# Side-chain chemistry at the interface of a minibinder and a fungal methyltransferase

A surface that mixes nonpolar side chains with polar groups poses a chemical problem for any binder. Covering the nonpolar parts releases water favorably, but each polar group covered along with them loses its solvent partners and may need a replacement. The site examined here, formed by a helix, a strand and the adjoining loops, was such a surface. It belonged to the mitochondrial rRNA methyltransferase 2 of Batrachochytrium dendrobatidis, and the binder was a helical protein of 65 residues.

Target sequence: MYSSGQWFNRQASDPFVKNRIKWNLRSRSAFKLKELQSKYNFMKPGQVVLDLGAAPGGWTQVALDAVWPDRAQSMDGRVIAVDLLPIEPIDGAEILLGDVHEDAVLQQIYTLAAYPYQPEGPVVDVVLSDMAHSFTGHRSTDAARVQNLCEFALSVASHPWLLKPGGNFLCKYLRGDGDQELKKLCQSRFQQVIVTKPKASRQGSAEAYFLCLGFIADNKA

Starting binder sequence: MSEFTLAAEALQLISRLGRADDPEAEAELAREIEDLLREAGDSPLMRAVREHFERVREWKEERRR

Structure prediction before any mutation:
Amino acid sequence: MYSSGQWFNRQASDPFVKNRIKWNLRSRSAFKLKELQSKYNFMKPGQVVLDLGAAPGGWTQVALDAVWPDRAQSMDGRVIAVDLLPIEPIDGAEILLGDVHEDAVLQQIYTLAAYPYQPEGPVVDVVLSDMAHSFTGHRSTDAARVQNLCEFALSVASHPWLLKPGGNFLCKYLRGDGDQELKKLCQSRFQQVIVTKPKASRQGSAEAYFLCLGFIADNKA
Amino acid sequence: MSEFTLAAEALQLISRLGRADDPEAEAELAREIEDLLREAGDSPLMRAVREHFERVREWKEERRR
């Protein structure tokens, strides 16, 4: 094992030392979300954000900065981070280690988001989904699995007691077969759907994002 | 204490347990969670909260290895 002094000297002369200030965010995808938030301002102070597929927590950190910008205030926004994989602790975030396919996990999300008031309606302002990032498969069949995960994330957000009317949804997807049908599905549930690829994304990558604004509540019985 | 409040307080304590970095703090939080859950009934929500508690405890034990 190298001593801390030896490690420090190597780090101090390395170009990556300048990037270490930025690395207080946990993942490269965090920089992409930060760019999108700066451009579209779709998360606001005081809001409740649900971060699906949150591990390792980079999006959670960005969301907290958006909804609870002054950590000294006790009545600011909230972020609920959910993943099957463990998430390293993030001060201010509520972390659930669970599978969002389970109704019991959805009940826990509602419980955390609704506390202390327990209103009779939806309680979340913004749903983020990076669950495709959490699945590391690289085969051609992974495009279909990514589309299914995006449709599932939308179904979670659309749950009657989760996303508020007027709320927002951001979902990472892969461009390819089926993405037009996914876009139409998002357009049927939101007032506006923006297809975007942040500048931080690699050139040639099929990765893109649906930023869905203004959730249209289903009032039909 | 209502089941909703009991579940919410337990979940918040479990989140604090996940963030704890000191064995004494972890033990104190675990005892506090156990005390709170002892008063709880056997509903689907409270079963899920207990399962979440155990998952977090297992995760923290694995980190120490």

All structures and outcomes below came from computational prediction, with no laboratory measurement behind them.

In the starting model, binder helix 1 ran from the target's Y115 and T111 toward its E94 and P89. Binder helix 3 lay along the target's A104, Q108 and L97 and reached as far as E88. Each variant carried a single mutation in the binder and was compared with the working design, meaning the best design up to that point.

## R63G

R63G, near the end of helix 3, was predicted to impair binding. The arginine had formed a salt bridge with E88 in a target loop, whereas the glycine variant could not be placed on the target with confidence. Glycine removes the charged side chain and also tends to destabilize helices, so this variant alone could not identify the cause. The starting sequence remained the working design.

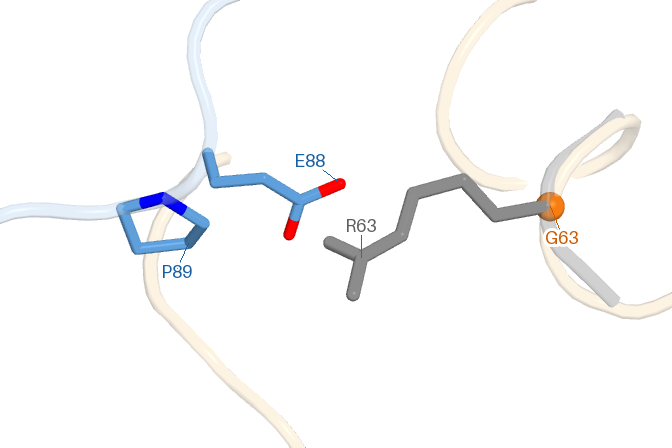
R63G beside target E88 and P89, with the old side chain in gray, the new one in orange and target residues in blue. In every panel, a dashed line is a polar contact in that particular model; the text follows the consensus of the predictions, so the two can differ.

## A8E

The A8E variant was expected to be a far weaker binder and was discarded. Alanine at this helix 1 position had rested against the target's Y115, and with glutamate no reliable binding arrangement emerged. A longer, charged side chain probably lacked both room and access to water so close to the target.

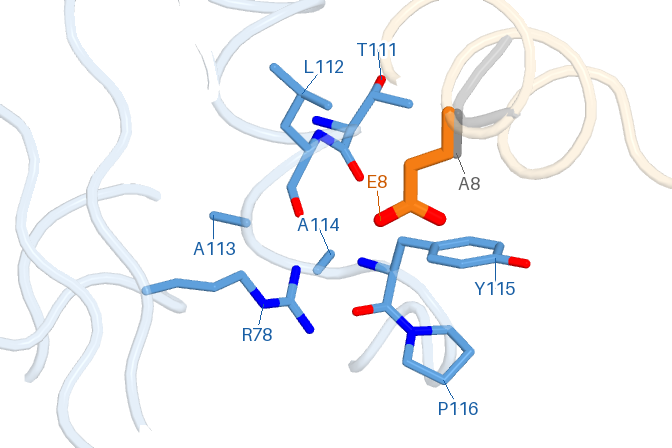
A8E with target R78 and the stretch from T111 to P116.

## R63W

R63W was predicted to be harmless, though no improvement, and arginine was kept. The salt bridge to target E88 disappeared, and tryptophan made no consistent contact in its place. The ion pair therefore appeared dispensable in this background, which suggested that glycine had suffered for another reason, perhaps a loosened helix end.

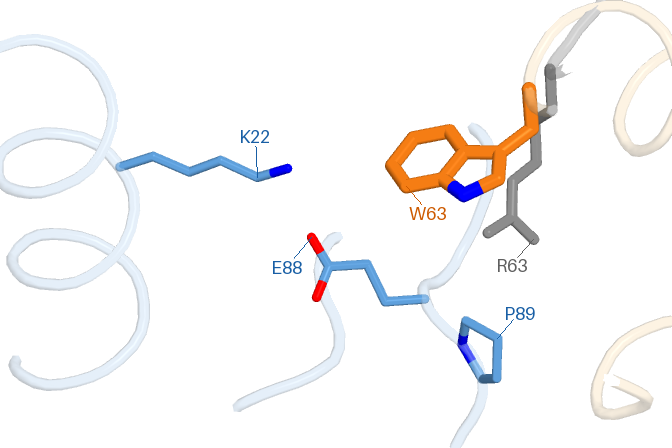
R63W with target K22, E88 and P89.

## L11T

L11T, in helix 1, was predicted to improve binding and was carried forward. Leucine had packed against Q108, T111 and L112 on the target helix. Threonine kept the contact with L112 and formed a hydrogen bond to Q108. With both a methyl and a hydroxyl group, it plausibly suited a spot where a nonpolar side chain adjoined an amide.

The surrounding interface adjusted as well. Binder A8, V49 and V56 gained contacts with target T111, Q108 and L97, respectively, while binder S15 lost its packing against E94 and its hydrogen bond to the A93 backbone. The smaller residue may have let the helices settle differently.

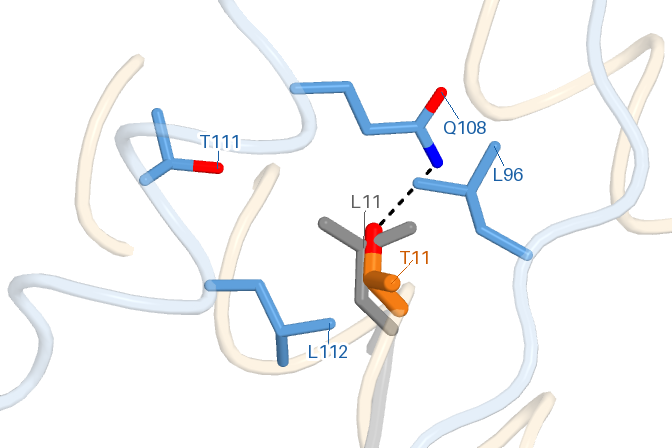
L11T among target L96, Q108, T111 and L112.

## F4R

A large loss of binding was predicted for F4R, which was not retained. Near the start of helix 1, phenylalanine had nestled among the target's Y110, T111, A114, Y115 and Q118. The arginine variant had no well-defined position on the target. This uncharged patch probably favored a broad nonpolar ring over a flexible cation that is costly to remove from water.

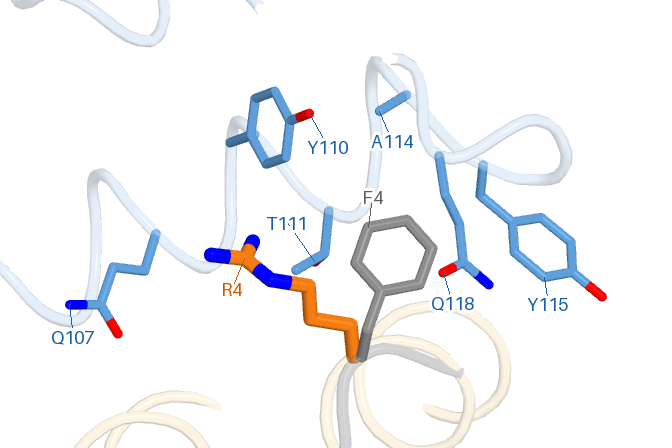
F4R with target Q107, Y110, T111, A114, Y115 and Q118.

## E9R

E9R was predicted to boost binding, and it joined L11T in the working design. On helix 1, glutamate had both packed against and hydrogen-bonded to the target's Y115; arginine kept only the packing. Elsewhere, binder A7 came to touch target T111, binder T11 packed against Q108, and binder S15 gained a hydrogen bond to the I95 backbone, although binder V56 parted from L97. A favorable interaction between the cation and the tyrosine ring was possible, but the contacts did not establish one.

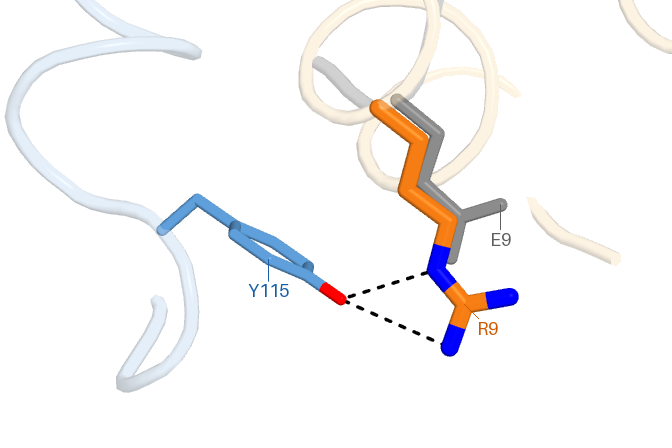
E9R next to target Y115.

## A7Q

A7Q was predicted to be very harmful and was dropped. The methyl group of this helix 1 alanine had lain against target T111, and the glutamine variant yielded no trustworthy model of the complex. The likeliest reading was that the two helices passed too closely here to admit a longer side chain.

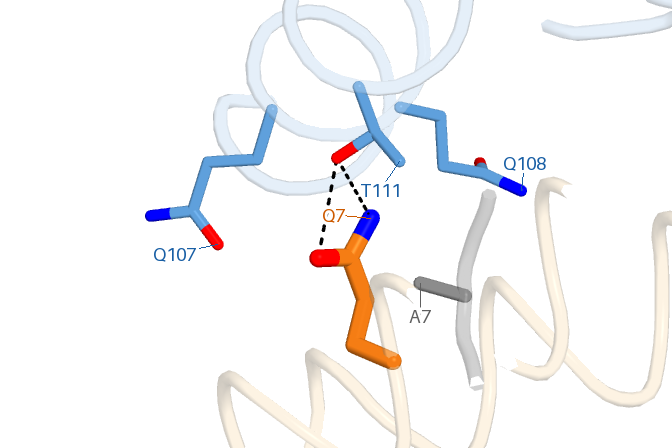
A7Q facing target Q107, Q108 and T111.

## R9L

With R9L, the design was expected to be a weaker binder, so arginine stayed. Leucine packed against target Y115 just as arginine had, and the contacts did not account for the difference. Since arginine had now outperformed both an acidic and a nonpolar residue, its positive charge or its reach may have mattered.

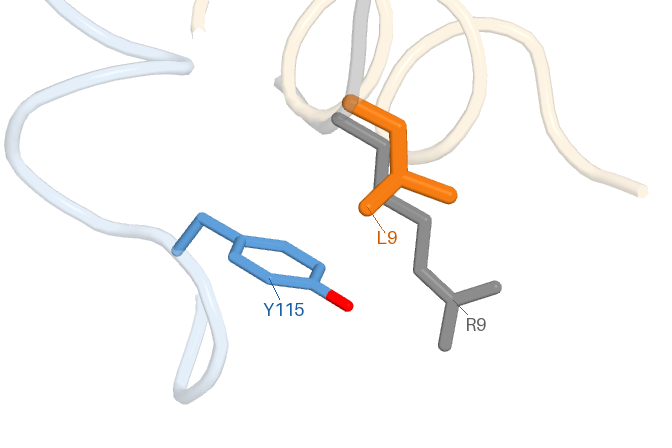
R9L next to target Y115.

## A8G

A8G was predicted to improve binding greatly and entered the working design. Alanine had packed against target T111 and Y115, whereas glycine made a hydrogen bond to T111 through its own backbone. Binder S2 gained a hydrogen bond to Q118, F4 exchanged its contact with Y115 for one with P119, and T11 reached L96. Binder Q12 lost touch with L112.

Glycine usually costs helix stability, but removing the methyl group apparently allowed a closer approach that outweighed this penalty. The order of preference, glycine over alanine over glutamate, fitted a position with almost no room for a side chain.

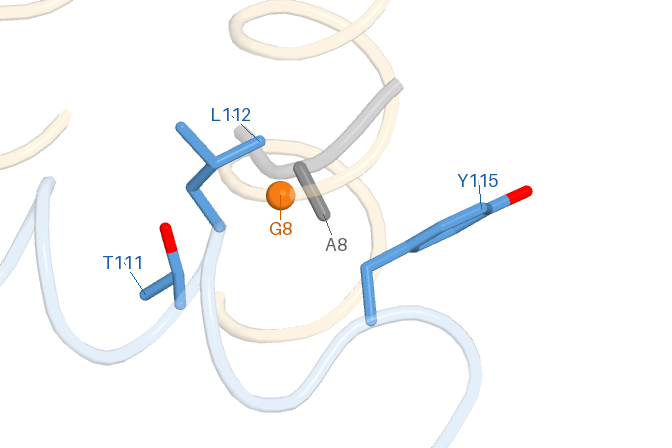
A8G with target T111, L112 and Y115.

## A48M

The A48M mutation in helix 3 was predicted to diminish binding sharply and was set aside. Binder A48 had sat against the target's A104, and with methionine the model found no dependable pose. Two facing alanines imply a narrow gap, which a long side chain would probably force open, however hydrophobic it might be.

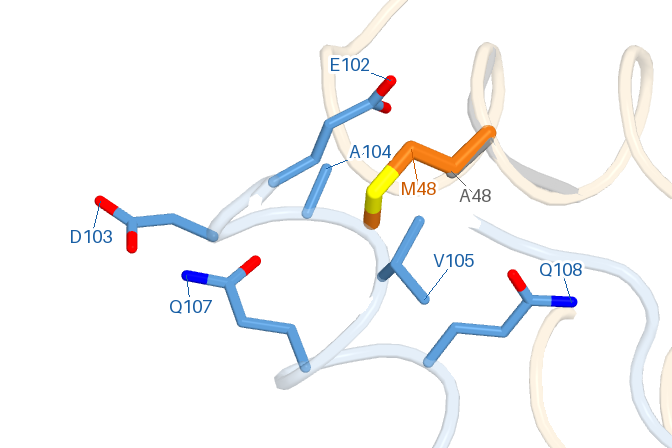
A48M with target E102, D103, A104, V105, Q107 and Q108.

## F4L

F4L was predicted to impair binding, and phenylalanine was retained. The ring had spanned target Y110, T111, A114, Q118 and P119, but leucine reached only T111, and the hydrogen bond from binder S2 to Q118 was lost too. Together with F4R, this suggested that the patch needed breadth as well as nonpolar character.

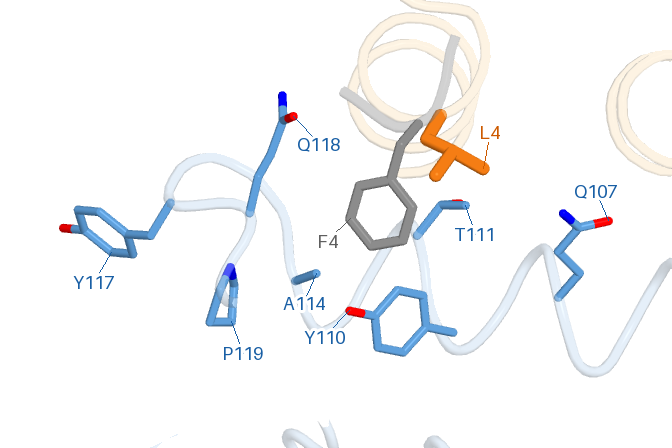
F4L with target Q107, Y110, T111, A114, Y117, Q118 and P119.

## R63Y

R63Y was predicted to be harmful and was not adopted. In place of the salt bridge to target E88, tyrosine only grazed the target's N19 and E88. Losing the ion pair was an incomplete explanation, because tryptophan had been tolerated without it. The working design had changed since then, and the contacts left unresolved why the two aromatic residues fared differently.

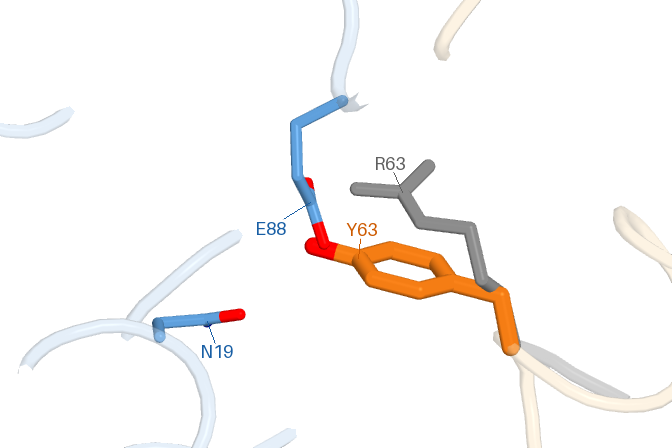
R63Y near target N19 and E88.

## T11W

The T11W variant was expected to be a much weaker binder, leaving the working design unchanged. Threonine had fitted among target L96, Q108 and L112 while hydrogen-bonding to Q108. With tryptophan, the placement of the binder became uncertain. The indole was probably too bulky, consistent with the earlier preference for threonine over leucine.

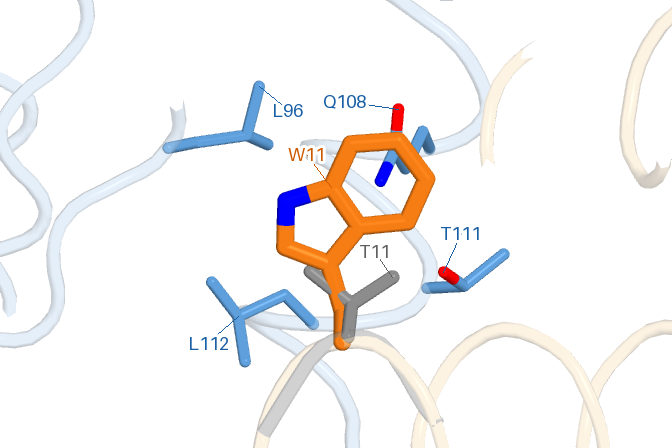
T11W among target L96, Q108, T111 and L112.

## A7K

For A7K, the prediction was strongly diminished binding, and alanine stayed. Where alanine had touched target T111, lysine instead packed against E94 and formed a salt bridge with it, but the binder had moved to a different pose. As with glutamine, a long side chain seemed incompatible with the original fit, and the new ion pair did not compensate.

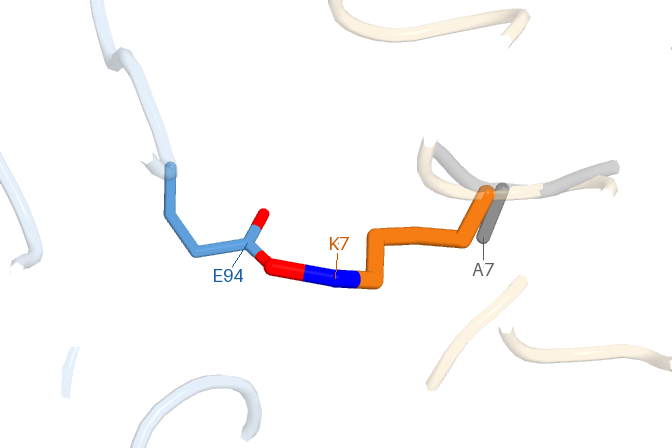
A7K with target E94.

## R19F

R19F, in helix 1, was predicted to impair binding severely and was rejected. Arginine had packed against target P89 and hydrogen-bonded to the backbone of A93. Phenylalanine packed against P89 and I90 but had no donor for that bond. At the far end of the helix, binder S2 lost its bond to Q118, and F4 lost contact with Y110 and P119. The arginine may thus have helped hold the whole helix in position.

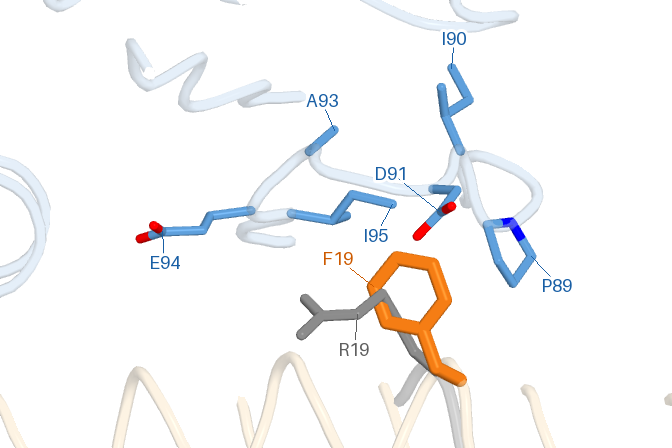
R19F with target P89, I90, D91, A93, E94 and I95.

## The resulting design

The best design overall combined L11T, E9R and A8G. It was expected to be a far stronger binder than the starting sequence, and its interface was modelled with confidence.

Final binder sequence: MSEFTLAGRATQLISRLGRADDPEAEAELAREIEDLLREAGDSPLMRAVREHFERVREWKEERRR

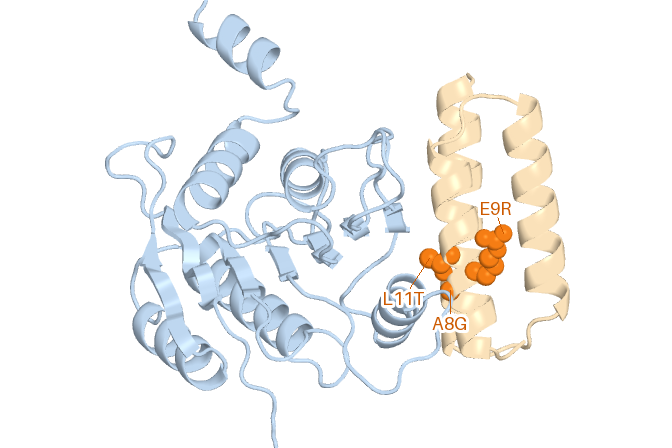
The final complex, with the target in pale blue, the binder in pale orange and the side chains that differ from the start as orange spheres.

## What the predictions favored at this site

The predictions favored a close fit against the target helix, with glycine at binder position 8 and alanine at 7 opposite T111, and alanine at 48 opposite A104. Position 11 did best with threonine, compact and able to hydrogen-bond to target Q108. Larger residues belonged on either side of this tight region: phenylalanine at 4 across the target's Y110 to P119 patch, arginine at 9 against Y115, and arginine at 19 bonding to the A93 backbone.

Binder H52 and W59 also contacted the target, around L97 and P89, but were never varied. Position 63 gave mixed results, with no replacement surpassing arginine. The changes to avoid were added bulk at 7, 8, 11 or 48, a charged or smaller residue at 4, and nonpolar substitutes for the arginines at 9 and 19.